Interviewer: The target is a peptidase C39-like domain-containing protein from Alphaproteobacteria, possibly just one domain of it.

Target sequence: MTALRFSLADVEVAHDKWGANCGPAALAAVCGLTLDQVRSHLNGFTAKGYTNPTMMFRALDSLGVAWQRRSDSRWPDHGLARIQWEGPWTAPGVPIRARYRHTHWVGSWHSSRNGVGIFDVNAMNSGGWIALRDWERITVPWILQECVPRASGTWHITHAIEVP

Starting antibody Fv, with heavy (H:) and light (L:) chains each numbered sequentially: VH: QVQLVQSGAEVQKPGASVKVSCKASGYTFTKNAINWVRQATGQGLEWMGWMLPTNGVAGYAQKFQGRVTLTRNTSISTAYMELTSLRSEDTAVYYCATTDRSLPPRKRPFAYWGQGTLVTVSS VL: DIQLTQSPSSLSASVGDSVTITCRASQGISSRLAWYQQRPGKVPEVLIYAASNLQSGVPSRFSGSGSGTDFTLTISSLQPEDVATYYCQKSGGEFYTFGQGTRLEIK

This is the structural model for those sequences.
């Protein structure tokens, strides 16, 4: 994986200036770009405050980045993953539109030696890229405790995008 | 109403360990992280770490990594802070604290504090 | 790690004065800043959260401002009970940091 081209301070400035959050940060981390470099490729983000899958696909196209969505929703060898946090909104019988609440973007990278690494903007105090084990054991519990009311504690990948 | 009640003062020798308890009431114990803060006599506040009661996961300030262990017992709504290899500069009041979850994550100060536990380390 | 530096380290003022305490972060922290009051012999109490929001029950003579790296706590019409040490704190998110404190005395 490539070293980040932005710091925790850069994340805070970008958040203040244009609302950068997990979507823009994951895209910048995976593509080896600064937060400012991805800003113009996320059309409509400033007005919306989130990155849906269509926006992410368009950003990758606009950046000239080759990408392919995985059919099996496993961690990309290098790329982006969209996480659905689970809870009452994902229970059987809930309308599909309501089920897309509480989602999150991360980067992933697979090393044959070290296994899966995860980029998460919430892990910037630890360098942003962390081992999958630490993401599952520390970062995810923290996100769910602090940011996702009524979370069940589980999650799944909705979109897994290879960025060779 | 939210209340955090801590165990009593401790006197310890250098090299020993201490374990401070913090019993929570007035809210569902597992809904809030428990934070630990210390204050040496005449000095400022120093954040030590947090513990998530739901699953016992803890995160630590770098200077305390390896010496502090944060735990809980959910059946009695009690959090614990254990500090090992004590030295004289660990003499301080130790506080547990928690947040108000009615606020968004970026807006959550430590709204509720325990009364503090004095730990004295002397030879 | 993020460092918070408060200024001044101590100050003395008269009842009725307006005083300002500043907190500077070594890196941008958006509005992730809280202010606490610790009266002598008491536990810390939150005054301000998210840089500028007054905690419930706190007198309106306390106010906070700032974003990014530079933050202020203002106490207007200082009262005798405001004798305390004041702390800023980087809050919200995964890790917390306190400033070194500002001791306020009444002349």
């Amino acid at each position: 994986m490539t070293a980040l081209r932005f710091s925790l301070a850069d994340v805070e400035v970008a958040h203040d200036k244009w609302g950068a959050n997990c979507g823009p940060a994951a895209l910048a981390a995976v593509c080896g770009l600064t937060l400012d470099q991805v800003r113009s490729h996320l059309n409509g983000f400033t007005a919306k405050g989130y990155t849906n899958p269509t926006m992410m696909f368009r950003a990758l196209d606009s950046l000239g980045v080759a990408w392919q969505r995985r059919s099996d929703s496993r961690w990309p060898d290098h790329g982006l993953a969209r996480i659905q946090w689970e809870g009452p909104w994902t229970a059987p019988g809930v309308p599909i539109r309501a089920r897309y609440r509480h989602t999150h973007w991360v980067g992933s990278w697979h090393s044959s030696r070290n296994g899966v690494g995860i980029f998460d903007v919430n892990a910037m105090n630890s360098g942003g890229w962390i081992a999958l084990r630490d993401w599952e054991r520390i970062t995810v519990p923290w996100i769910l405790q602090e940011c996702v009311p009524r979370a069940s504690g589980t999650w799944h990948i909705t979109h897994a995008i290879e960025v060779p | 109403q939210v209340q955090l009640v801590q165990s009593g003062a401790e006197v310890q020798k250098p090299g020993a360990s201490v374990k401070v308890s913090c019993k929570a009431s007035g809210y569902t114990f597992t809904k809030n992280a428990i934070n630990w803060v210390r204050q040496a006599t005449g000095q400022g506040l120093e954040w030590m770490g947090w513990m998530l009661p739901t699953n016992g996961v803890a995160g630590y300030a770098q200077k305390f990594q390896g010496r502090v262990t944060l735990t809980r017992n959910t059946s009695i709504s009690t959090a614990y802070m254990e500090l090992t290899s004590l030295r004289s500069e660990d003499t301080a009041v130790y506080y547990c604290a928690t947040t108000d979850r009615s606020l968004p994550p970026r807006k959550r100060p430590f709204a509720y504090w325990g009364q503090g536990t004095l730990v004295t380390v002397s030879s | 790690d993020i460092q918070l530096t408060q200024s001044p380290s101590s100050l003395s003022a008269s009842v009725g004065d307006s005083v300002t305490i500043t907190c500077r972060a070594s890196q941008g922290i958006s509005s992730r800043l809280a202010w606490y009051q610790q009266r002598p012999g008491k536990v810390p109490e939150v005054l301000i959260y998210a840089a500028s929001n007054l905690q419930s029950g706190v007198p309106s003579r306390f106010s906070g401002s700032g974003s990014g790296t530079d933050f202020t706590l203002t106490i207007s019409s200082l009262q005798p009970e405001d004798v305390a040490t004041y702390y800023c704190q980087k809050s919200g998110g995964e890790f917390y940091t306190f400033g070194q404190g500002t001791r306020l005395e009444i002349k």

Designer: Every structure and every effect of a sequence change here is computed, not measured.

Interviewer: Does P to G at position H:53 do anything to binding at all?

Designer: Not really, it's predicted to be neutral. Proline and glycine both only graze target Q145 from CDR-H2. H:R101 gains a salt bridge to target E146, without a clear benefit. The starting design remains the reference.

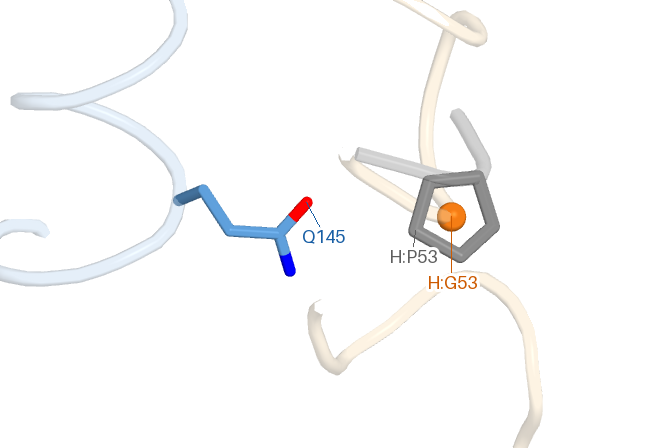
P to G at H:53 beside target Q145, with the old side chain gray, the new one orange and target residues blue. The close-ups each come from a single predicted structure, whose polar contacts are dashed; the text goes by what most predictions agree on, which may be fewer bonds.

Interviewer: How's binding affected by N to D at position H:32?

Designer: Negatively, in the prediction. The CDR-H1 asparagine lightly brushes target Q145, and with aspartate the complex has no reliable placement. A negative charge may be unwelcome near target E146, but there are no new contacts to check that against. Asparagine stays.

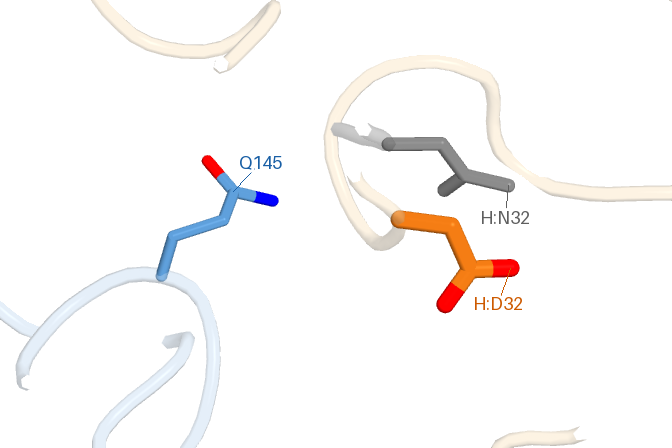
N to D at H:32, with target Q145.

Interviewer: Does the binder bind the target better with K to R at position H:31?

Designer: No, the modelled binding is about the same. Both residues make a backbone hydrogen bond to target Q145, which presumably depends little on which long, positive side chain is present. The reference keeps lysine.

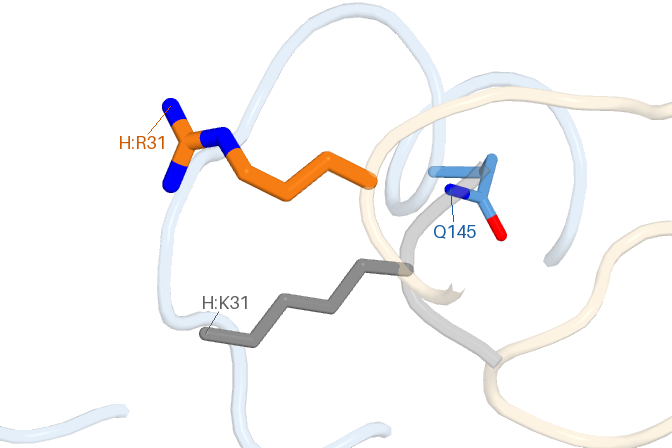
K to R at H:31, with target Q145.

Interviewer: I'm worried Q to H at position L:55 might wreck binding. Should I be?

Designer: No, it's expected to leave binding alone. Neither residue at this CDR-L2 position makes lasting contact with the target, so there is little to gain or lose. Glutamine stays.

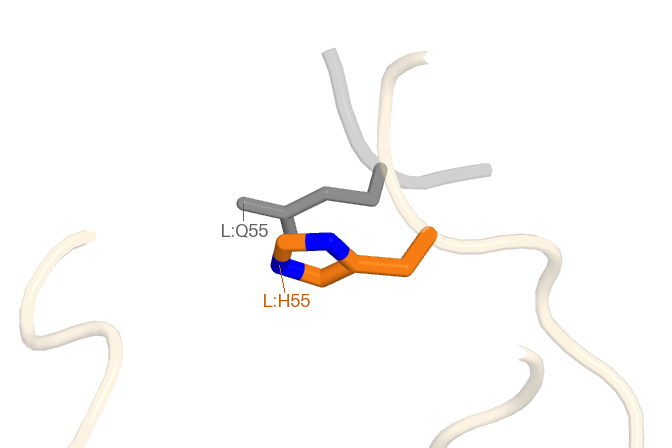
Q to H at L:55, with no target residue close enough to show.

Interviewer: What's the likely effect of R to S at position H:106?

Designer: No real change is predicted. The CDR-H3 arginine forms a salt bridge with target E12, which serine hardly reaches. That bridge seems dispensable, perhaps because L:R32 also pairs with the same glutamate. The reference is unchanged.

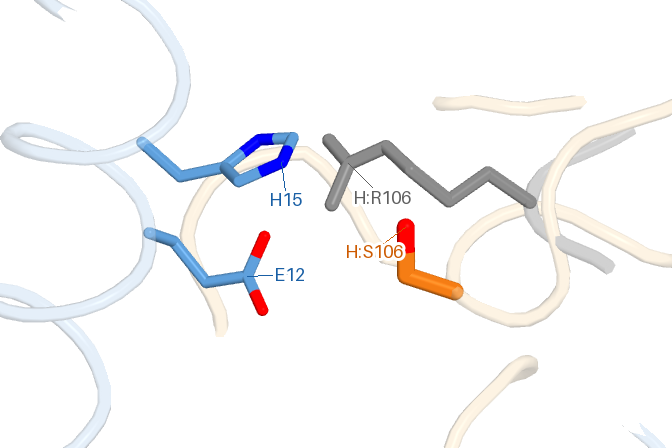
R to S at H:106, with target E12 and H15.

Interviewer: Does R to K at position H:101, together with E to Y at position L:94, do anything to binding?

Designer: Yes, the pair strengthens predicted binding. Lysine preserves arginine's hydrogen bond to the backbone of target Q145. In CDR-L3, glutamate rests only against target W142, whereas tyrosine also meets target N122, A123 and T139, hydrogen bonding to the threonine. An aromatic ring with a hydroxyl plausibly suits that partly polar patch, though this variant can't separate the two substitutions. Both enter the new reference.

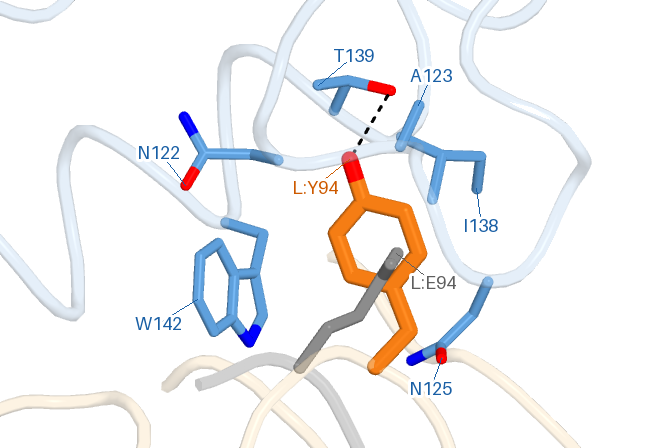
E to Y at L:94, with target N122, A123, N125, I138, T139 and W142.

Interviewer: How's binding affected by A to F at position H:58 plus R to T at position H:108?

Designer: Very negatively, according to the prediction. In the reference, the alanine just skims target I138, while the arginine holds target E146 through both a salt bridge and a hydrogen bond to its backbone. The variant has no dependable bound arrangement. Threonine can't supply that charge, and phenylalanine may crowd its surroundings, so either could be responsible. Neither is kept.

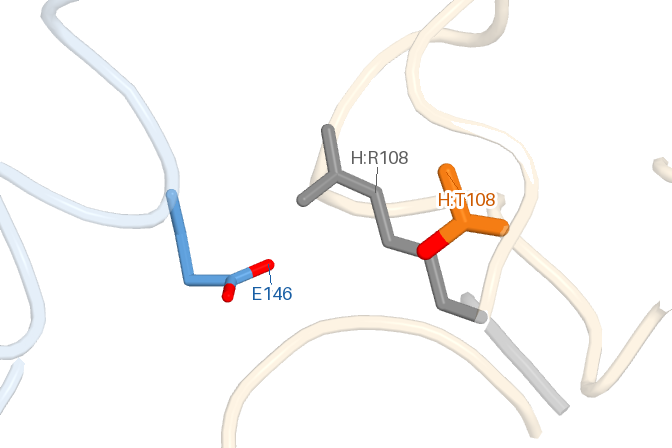
R to T at H:108, with target E146.

Interviewer: Does the binder bind better with L to M at position H:52?

Designer: No, it's predicted to bind worse. Leucine nestles against target P141, W142 and Q145, and methionine misses the proline. H:T54 also loses a backbone hydrogen bond to target Q145, although L:G93 gains one to target W142. I infer that the branched leucine fits this helix surface better than a flexible, unbranched chain. Leucine stays.

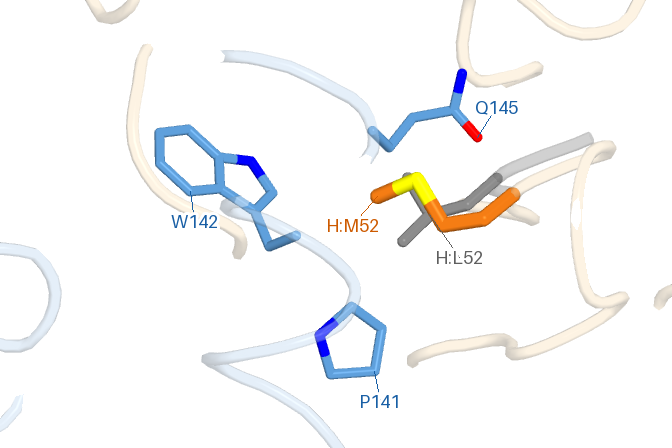
L to M at H:52, with target P141, W142 and Q145.

Interviewer: Should I worry that G to L at position L:93 might wreck binding?

Designer: No, computed binding hardly moves. Glycine has a glancing contact with target W142, and leucine leans on target N122 instead. There seems to be room, but a nonpolar side chain may gain little from a polar neighbor. Glycine is retained.

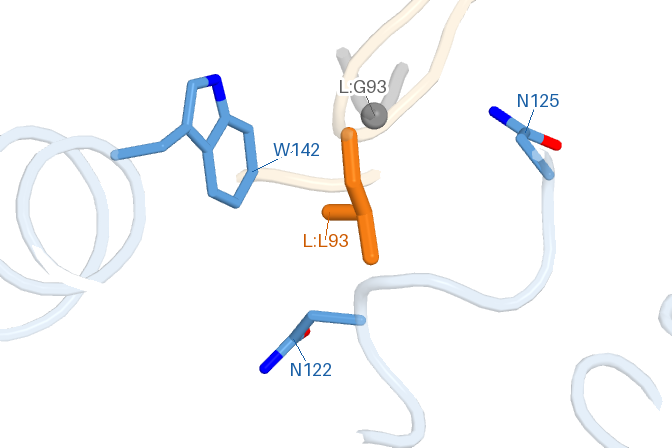
G to L at L:93, with target N122, N125 and W142.

Interviewer: What's the likely effect of T to V at position H:30?

Designer: Likely no real change in predicted binding. The backbone hydrogen bond to target Q145 survives, and valine has nearly threonine's shape, so the hydroxyl appears unnecessary. The reference stands.

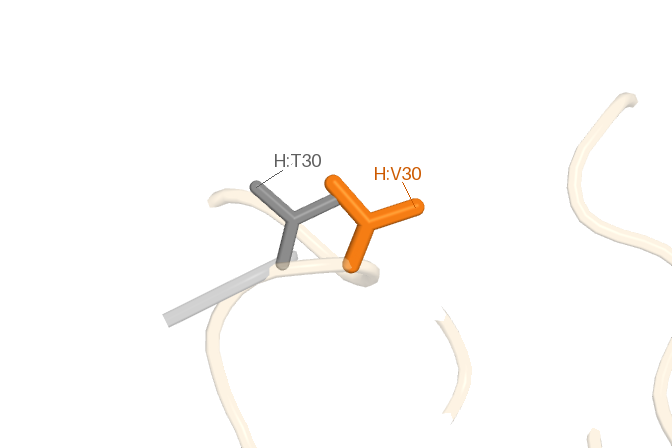
T to V at H:30, with no target residue drawn.

Interviewer: Do L to Q at position H:52 and A to S at position H:58 together do anything to binding?

Designer: Yes, they greatly weaken it in the prediction. Leucine's fit against target P141, W142 and Q145 and alanine's faint touch on target I138 give way to a complex that can't be placed with any certainty. Both substitutions add polarity near a largely hydrophobic patch. The methionine result makes H:52 a suspect, but both variants that alter H:58 also fare badly, so I can't divide the blame. Both substitutions are dropped.

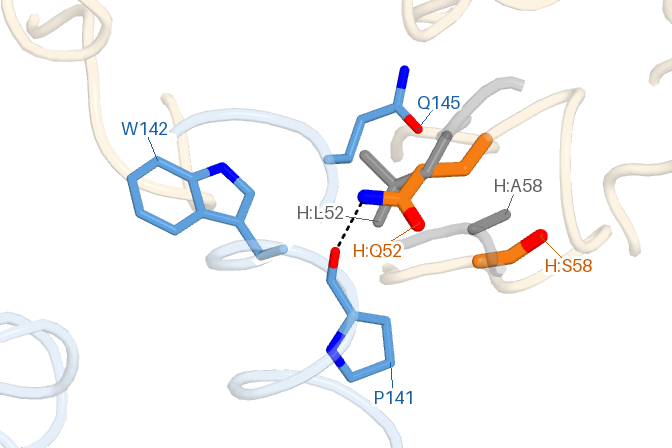
L to Q at H:52 and A to S at H:58, with target P141, W142 and Q145.

Interviewer: How's binding affected by Y to S at position L:94?

Designer: It's predicted to suffer. Serine keeps only the contact with target W142, losing target N122, A123 and T139, hydrogen bond included. A hydroxyl apparently isn't enough without the ring's size and reach. This supports a contribution from tyrosine in the earlier paired gain, and it stays.

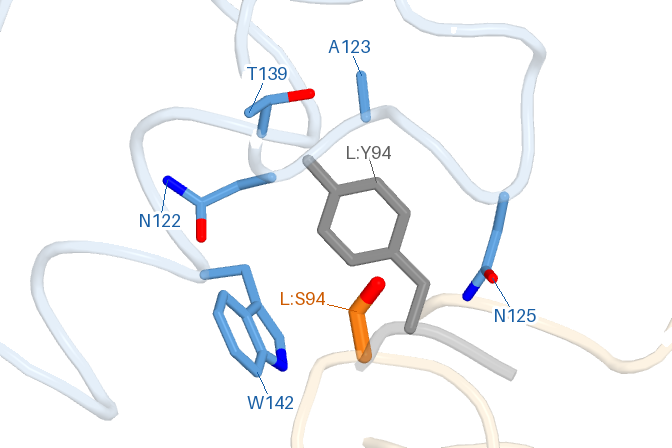
Y to S at L:94, with target N122, A123, N125, T139 and W142.

Interviewer: Does the binder bind better with G to Y at position L:28?

Designer: Yes, far better, as modelled. The CDR-L1 glycine scarcely reaches target L8. Tyrosine lies against target E12 and V13 and hydrogen bonds to target D16, so it probably helps by covering helix surface that glycine leaves bare. Some contacts go: H:T54's backbone bond to target Q145, L:S30's packing with target E12, and L:Y94's with target N122. This variant becomes the reference.

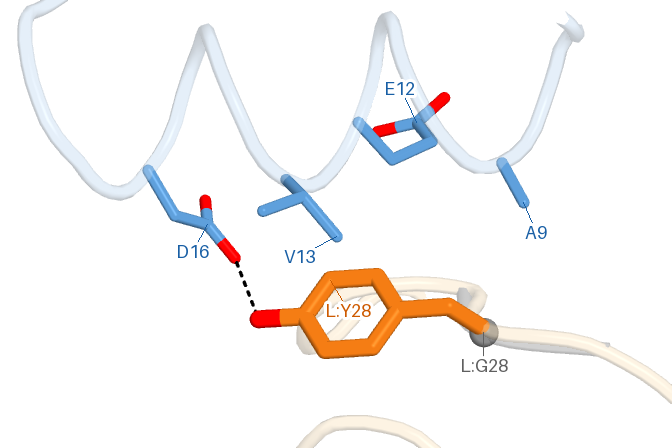
G to Y at L:28, with the old binder overlaid on the new pose and target A9, E12, V13 and D16.

Interviewer: I'm worried about P to G at position H:53 combined with T to Q at position H:54. Should I be?

Designer: No, they're predicted to enhance binding. Before, proline grazes target Q145 and threonine hydrogen bonds to it. Afterward, both positions make backbone hydrogen bonds to that glutamine, as does H:N32, while H:30 and H:31 lose theirs. H:K101 also gains a salt bridge to target E146. Glycine may let the loop settle around the glutamine, but alone it was neutral in the starting design, so neither substitution gets sole credit. Both are carried forward.

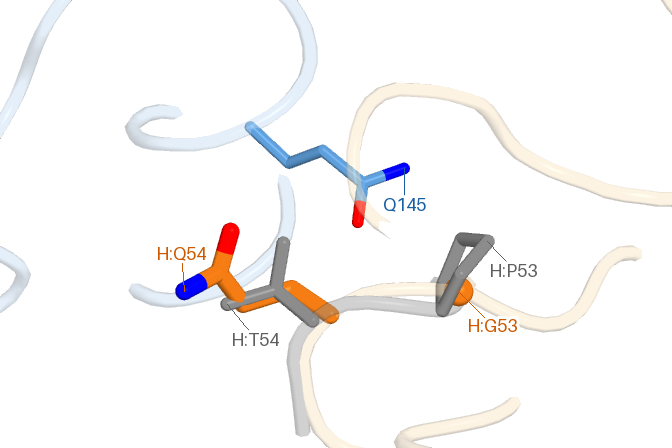
P to G at H:53 and T to Q at H:54, with target Q145.

Interviewer: Which design comes out best overall?

Designer: That last variant, which carries H:G53, H:Q54, H:K101, L:Y28 and L:Y94. It's predicted to bind far better than the start, with a confidently modelled interface.

Final sequence: VH: QVQLVQSGAEVQKPGASVKVSCKASGYTFTKNAINWVRQATGQGLEWMGWMLGQNGVAGYAQKFQGRVTLTRNTSISTAYMELTSLRSEDTAVYYCATTDKSLPPRKRPFAYWGQGTLVTVSS VL: DIQLTQSPSSLSASVGDSVTITCRASQYISSRLAWYQQRPGKVPEVLIYAASNLQSGVPSRFSGSGSGTDFTLTISSLQPEDVATYYCQKSGGYFYTFGQGTRLEIK

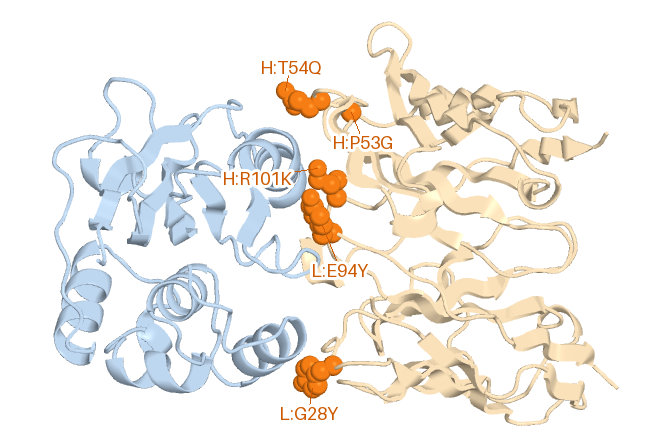
The whole final complex, with the target pale blue, the binder pale orange and side chains that differ from the start as orange spheres.

Interviewer: What does this target want from a binder?

Designer: The predictions favor hydrophobic side chains against target I138, P141 and W142, supplied by H:W50, H:V57 and H:L52, where leucine is the best residue tried. Target Q145 takes backbone hydrogen bonds from H:32, H:53 and H:54, and target E146 pairs with the positive H:K101 and H:R108.

On the helix bearing target E12, V13 and D16, they favor tyrosine at L:28, the clearest single gain, alongside L:S30's hydrogen bond and L:R32's salt bridge. They also prefer tyrosine to serine at L:94, though only its contact with target W142 persists in the final design. H:106 and L:93 tolerate the changes tried.

They argue against aspartate at H:32, methionine at H:52 and shrinking L:94. They also suggest caution with polarity at H:52, replacing H:A58 or removing the charge at H:108, although those changes appear only in pairs.